Designing a minibinder for an Rrf2 family regulator

The target is an Rrf2 family transcriptional regulator from an Actinomycetota bacterium.

Target sequence: MERLSGMWGTSKSRWAVHLTRQSDYGVRAVLHLANLTYGDVVQTREIAAQESIPAKYLPSIIRTLARAGLIRTMRGNQGGVTLARPPEEINLREVIEAIEGPIVLVQCMKGPSQCAHEDDCTFLPVCEDIQGMMVSQLESTTFADLASGVDVKTRDAVKSASPGRKRSPRTVGRGGGSQLGPVT

Starting binder sequence: DKEIDEELRRIRRERFRRIYERFEKLVEQLEKRLYEAMEKGVNPEHLEILLEMLEAFPAFARFFRRLAKDN

Here is the predicted structure of the unmutated complex.
């Protein structure tokens, strides 16, 4: 174990996988939204503050996630962001790939079976198998799974540990707070 | 309330911790396959490609470890 880790523990040149802090921040942003009631709209600055995301990175991350159909942005005085799909329909692969591009572990898997070395069929199946295990792990983990560590019974038990009136008002501007407006 | 928020953060950290542990186990499986390939006489140029793959799994493990640590 440790011998092989020592053999390739040094980072020389990355060929396939590039995981930046922007992916970290993107996962946090989507998870923040997944922990809300589906459909809730929150301001971008609230996400940045609560998830400790530097404000300079968040606009481009939001734009990227919106372009990928993972969140929706809303303009206006009470504008913000919300999930574009239910959290059980969003997985880790989608968020990471939206930010970093397709997950490809080695160069020869980036396109039609192109290898920089000899065509050696004993090698390609190993690469495909390993990439498949990584991708399957990411695809099988939804943002509902990441958020669902708090089931109804657990949430109720935690709320019961703090009795009394604990209903905090929601300050997220959902269409001005009234759909029917001030007609009445 | 602070107590509910702290419990939710603890649960999130545990979820991310389990993910990075799974990626560490995948590194062990890849190392085993690399050893098996080396015993069969792997071309040295193919060894470099396999070593590139072994960087990807630790990168993901470190990524999820950061998420667990920072949440």
């Amino acid at each position: 174990m440790e011998r092989l880790s020592g053999m390739w523990g040094t980072s020389k040149s990355r060929w396939a996988v590039h995981l930046t802090r922007q992916s970290d921040y993107g996962v946090r942003a989507v998870l923040h939204l997944a922990n809300l009631t589906y459909g809730d709209v929150v301001q971008t600055r609230e996400i940045a503050a609560q998830e400790s995301i530097p404000a300079k990175y968040l606009p481009s991350i939001i734009r990227t996630l919106a372009r990928a159909g993972l969140i929706r942005t809303m303009r206006g005085n009470q504008g913000g962001v919300t999930l574009a799909r239910p959290p059980e329909e969003i997985n880790l692969r989608e968020v990471i790939e939206a930010i970093e591009g397709p997950i490809v572990l080695v160069q020869c898997m980036k396109g039609p079976s192109q290898c920089a070395h000899e065509d050696d069929c004993t090698f390609l199946p190993v690469c495909e198998d390993i990439q498949g295990m990584m991708v399957s792990q990411l695809e099988s983990t939804t943002f509902a799974d990441l958020a669902s560590g708090v089931d109804v019974k657990t949430r109720d038990a935690v709320k019961s540990a703090s009795p009394g009136r604990k209903r905090s008002p929601r300050t997220v501007g959902r269409g001005g707070g009234s759909q029917l407006g001030p007609v009445t | 309330d602070k107590e509910i928020d702290e419990e939710l953060r603890r649960i999130r950290r545990e979820r991310f911790r389990r993910i990075y542990e799974r990626f560490e186990k995948l590194v062990e499986q890849l190392e085993k396959r690399l050893y098996e390939a080396m015993e069969k006489g792997v071309n040295p140029e193919h060894l470099e490609i396999l070593l590139e793959m072994l960087e990807a799994f630790p990168a993901f493990a470190r990524f999820f470890r950061r998420l667990a640590k920072d949440n």

Every structure and binding effect described here, however plausible, is computed rather than measured.

Problem: In the binder, Leu8 on the first helix has no steady target contact, and Ala59 on the second grazes the target's Leu19. What does L8I/A59V do?

Solution: The modelled interface improves, and this design becomes the template, the running best on which later steps build. Ile8 brushes the target's Val152, while Val59 rests against its Val17 and Leu19. The added nonpolar contact at 59 may explain the gain, but neither substitution is tested alone.

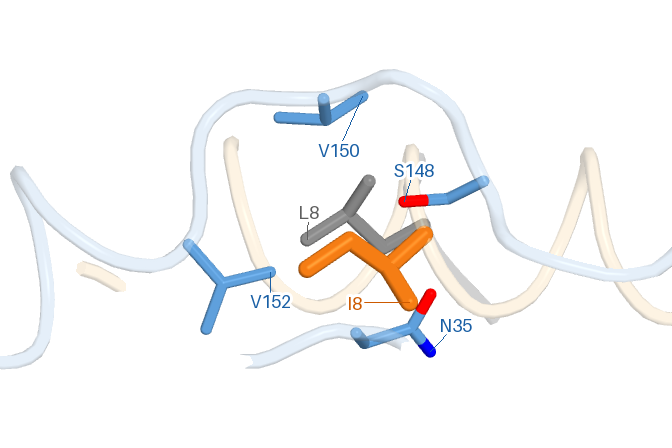
L8I near the target's Val150 and Val152, with the old side chain gray, the new one orange and target residues blue. Only one of the repeated predictions is pictured each time, with dashes for its possible hydrogen bonds; the discussion ignores those that don't recur across predictions.

Problem: Asp1, at the binder's tip, lightly touches the target's Arg155. Does D1H help or hurt?

Solution: It is expected to hurt, so Asp1 stays. His1 finds no steady partner, and a weak attraction between opposite charges may be lost.

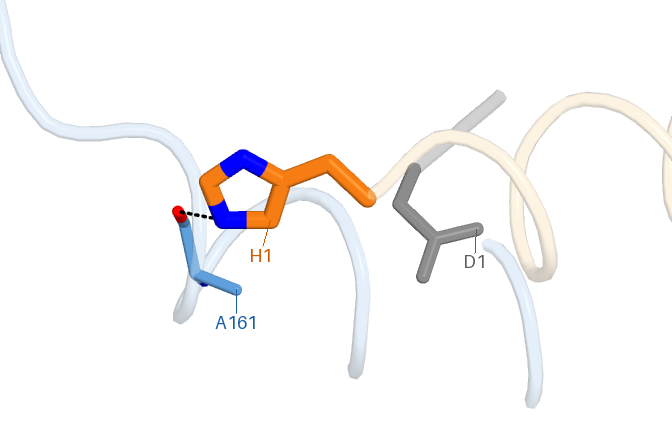
D1H with the target's Ala161.

Problem: The binder's Ile8 brushes the target's Val152, and Glu45 on its second helix has no steady contact. How does I8N/E45Q fare?

Solution: The modelled interface deteriorates, and the template stands. Asn8 hydrogen-bonds to the target's Val150 backbone and Gln45 meets its Gln114, but the pose shifts and the salt bridge from binder Arg12 to target Glu51 breaks. Either substitution could be responsible.

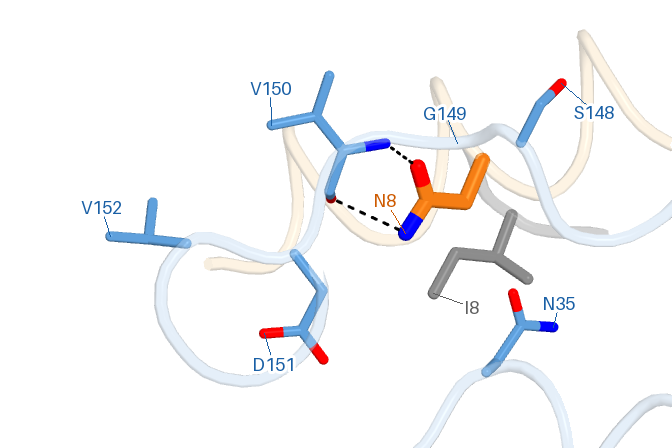
I8N near the target's Gly149 and Val150.

Problem: Phe16 on the binder's first helix lies against the target's Val27, Leu31 and Leu146. What follows from F16I?

Solution: The step is predicted to be severely damaging and is discarded. Ile16 only skims Leu146, and the pose shifts. A shorter, branched side chain probably cannot span this hydrophobic patch as the ring does.

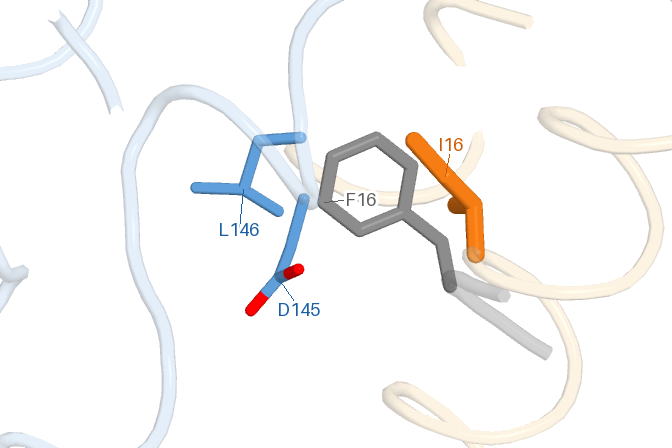
F16I near the target's Asp145 and Leu146, with the old binder overlaid on the new pose.

Problem: Arg62 on the binder's second helix makes no lasting target contact. Does R62K matter?

Solution: The prediction is that it hurts, so Arg62 remains. Lys62 also lacks a partner. Nearby Val59 loses the target's Val17, but the contacts offer no clear explanation.

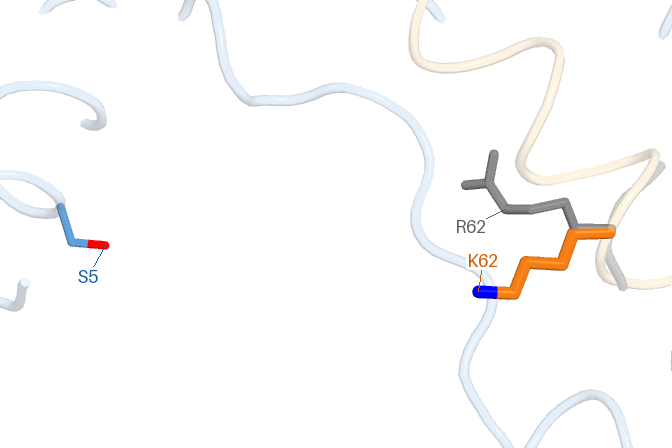
R62K with the target's Ser5.

Problem: The binder's Phe23, on the first helix, sits against the target's Gln137 and Leu138. What is the effect of F23L?

Solution: The modelled interface deteriorates, and Phe23 is kept. Leu23 makes only glancing contact with the target's Met134. Leucine is hydrophobic too, but apparently lacks the ring's reach.

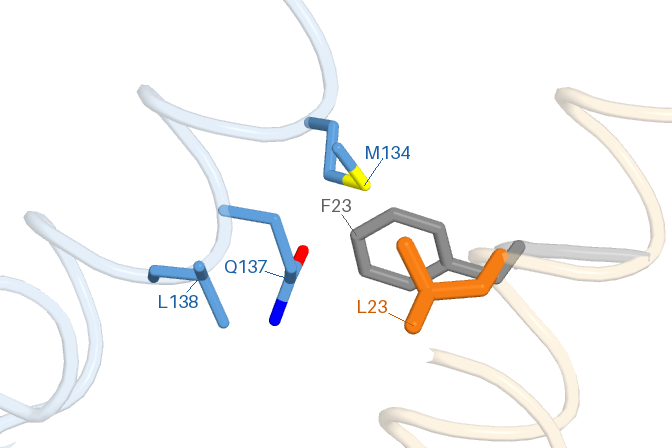
F23L among the target's Met134, Gln137 and Leu138.

Problem: On the binder's second helix, Glu52 grazes the target's Arg14, Trp15, Val106 and Gln107, while Phe64 presses against its Leu92 and Leu138. How does E52D/F64N turn out?

Solution: This pair is expected to hurt badly and is dropped. The binder adopts a different pose, in which neither new residue holds a contact. Placing a polar amide beside two leucines is the likelier cause, though shortening Glu52 may contribute.

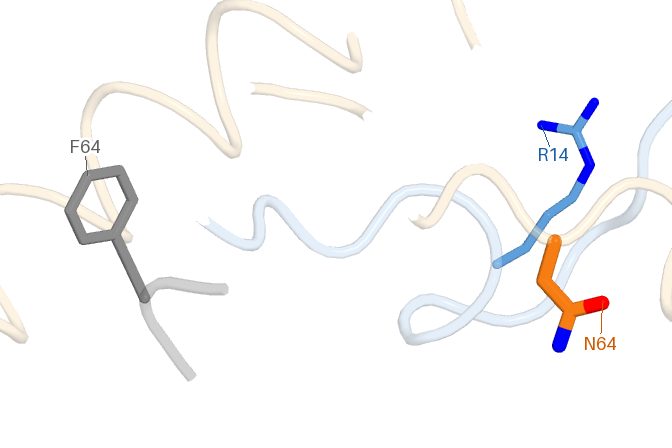
F64N with the target's Arg14, the old binder overlaid on the new pose.

Problem: The binder's Glu24 has no steady partner, and Leu67, late in its second helix, leans on the target's Asp24. What happens with E24D/L67H?

Solution: The pair is predicted to be very damaging, leaving the template unchanged. The binder cannot be placed reliably, so its new contacts are unknown. Histidine may fit poorly, or aspartate may weaken the first helix.

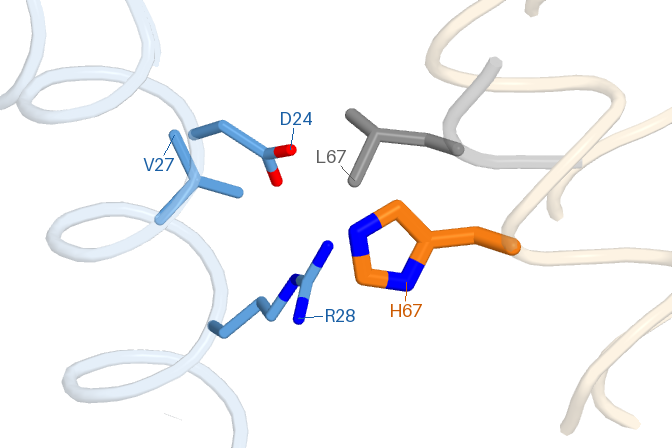
L67H near the target's Asp24, Val27 and Arg28.

Problem: Binder Ile8 brushes target Val152. Asp70, in the binder's tail, forms a salt bridge with the target's Arg28 but lies near its like-charged Asp24. What does I8L/D70E bring?

Solution: The modelled interface deteriorates, so neither substitution is retained. Leu8 reaches the target's Val150 and Thr154, and Glu70 adds a salt bridge to its Arg21 while staying near Asp24. However, the pose shifts and binder residues Leu30, Met53 and Val59 lose hydrophobic contacts, which may outweigh the gains.

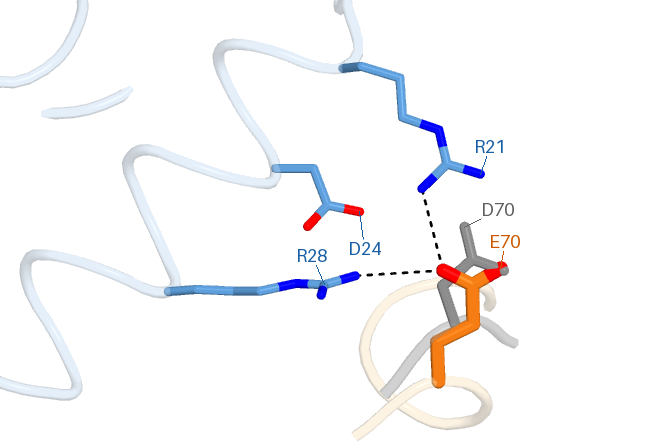
D70E with the target's Arg21, Asp24 and Arg28.

Problem: Arg66 on the binder's second helix makes a salt bridge with the target's Asp24. How does R66K compare?

Solution: A loss is predicted, and Arg66 stays. Lys66 hardly reaches Asp24. The charge is the same, so arginine's longer reach and broad guanidinium group probably matter.

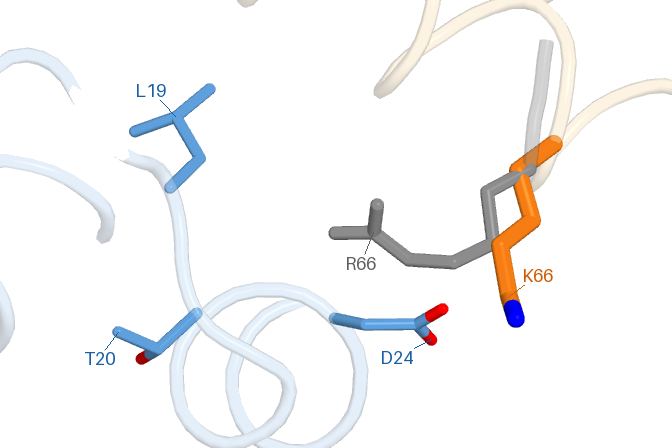
R66K near the target's Thr20 and Asp24.

Problem: On the binder's second helix, Ile49 contacts the target's Val106 and Phe123, and Phe57 contacts its Ile130. What comes of I49T/F57I?

Solution: The step is predicted to be advantageous and gives the new template. Thr49 and Ile57 keep the same partners. Smaller side chains may let the helix settle more comfortably, but the contacts neither show this nor reveal which substitution helps.

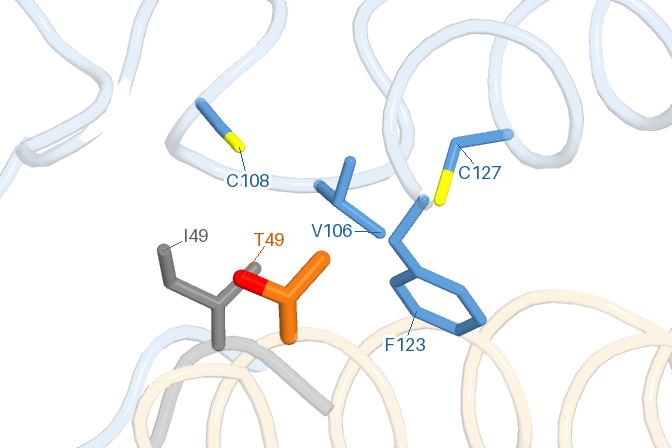
I49T near the target's Val106 and Phe123.

Problem: His46, early in the binder's second helix, rests on the target's Phe123. What does H46K do?

Solution: The modelled interface deteriorates sharply, so His46 is kept. Lys46 still touches Phe123, but binder Glu52 loses both its contact with target Val106 and its hydrogen bond to the Gln107 backbone. A compact ring may seat this helix better than a flexible, charged chain.

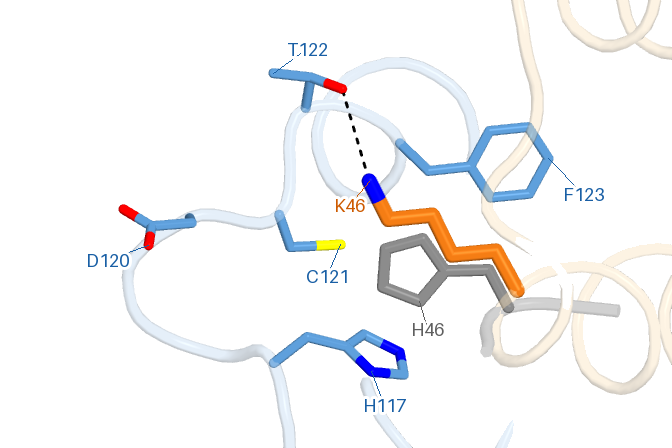
H46K near the target's His117, Cys121 and Phe123.

Problem: The binder's Val59 now lies against the target's Val17 and His18. Does V59F help or hurt?

Solution: It is expected to hurt greatly, and Val59 remains. Phe59 merely grazes the target's Leu19, the pose shifts, and even the first helix loses contacts. The site probably has room for valine but not for a ring.

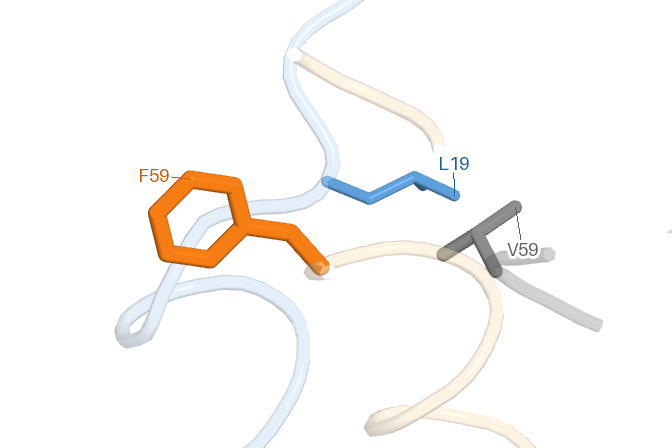
V59F with the target's Leu19, the old binder overlaid on the new pose.

Problem: On the binder's first helix, Arg12 touches the target's Leu31 and forms a salt bridge with its Glu51, while Leu30 meets its Ile130, Met133 and Met134. How does R12L/L30M fare?

Solution: The pair is predicted to be tolerated, with no clear gain, so the template stands. Met30 keeps the same partners, and Leu12 moves onto the target's Val150. Nonpolar contact may compensate for the lost salt bridge.

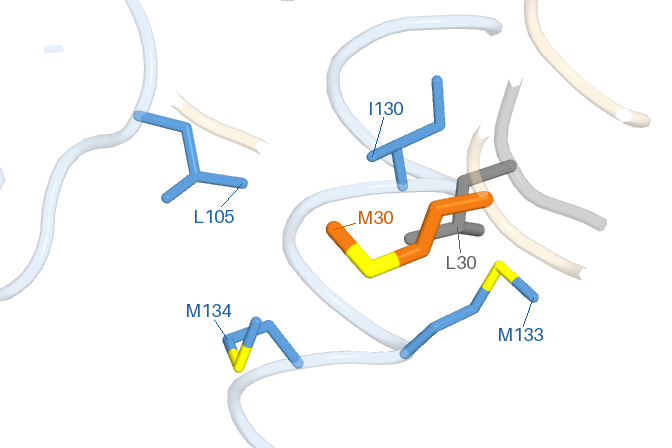
L30M among the target's Ile130, Met133 and Met134.

Problem: Glu55 on the binder's second helix just brushes the target's Ala16. What is the effect of E55R?

Solution: The reversal of charge is predicted to be damaging and is not kept. Arg55 skims the target's Trp15, and binder Phe60 loses target Ile96. Repulsion from the target's nearby Arg14 is possible, though the contacts do not establish it.

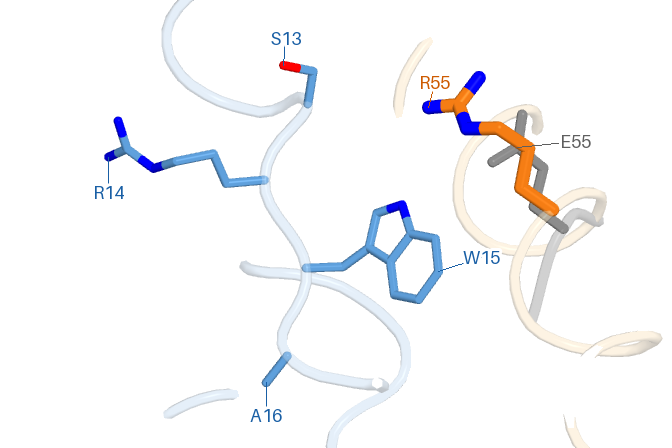
E55R near the target's Arg14, Trp15 and Ala16.

Problem: The binder's Arg12 still touches the target's Leu31 and pairs with its Glu51. What does R12F do?

Solution: The modelled interface improves, and this becomes the template. Phe12 gives up the salt bridge but spans the target's Leu31, Asn35 and Val150, and binder Ile8 also settles on Val150. The ring appears to cover more of this patch than arginine or leucine does.

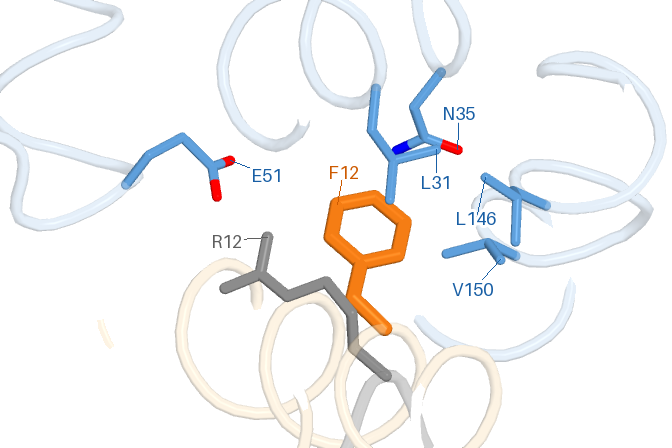
R12F among the target's Leu31, Asn35, Glu51 and Val150.

The best design overall carries L8I/R12F/I49T/F57I/A59V. Its interface is modelled with confidence, and it is predicted to bind far better than the starting design.

Final binder sequence: DKEIDEEIRRIFRERFRRIYERFEKLVEQLEKRLYEAMEKGVNPEHLETLLEMLEAIPVFARFFRRLAKDN

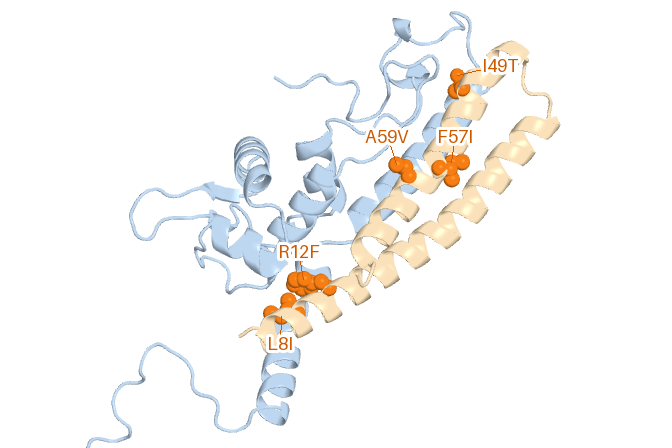
The final complex, with the target pale blue, the binder pale orange and side chains that differ from the start as orange spheres.

For this target, the predictions favor a largely hydrophobic face across two helices. On the binder's first helix, they favor rings at 12, 16 and 23, covering the target's Val27, Leu31, Leu138 and Val150, with leucine or methionine at 30. On the second, Phe60 and Phe63 lie by the target's Leu19 and Phe64 by its Leu92, although only 64 is varied, and never alone. Modest side chains suit 49, 57 and 59. The favored polar residues are His46 against the target's Phe123, Arg66 paired with its Asp24 and Glu55 near its Arg14.

The predictions argue against shrinking the rings at 16 or 23, adding bulk at 59, placing lysine at 46, 62 or 66, making 55 positive and, less certainly, making 64 or 67 polar. They give little reason to pursue an extra salt bridge or hydrogen bond at the expense of hydrophobic fit.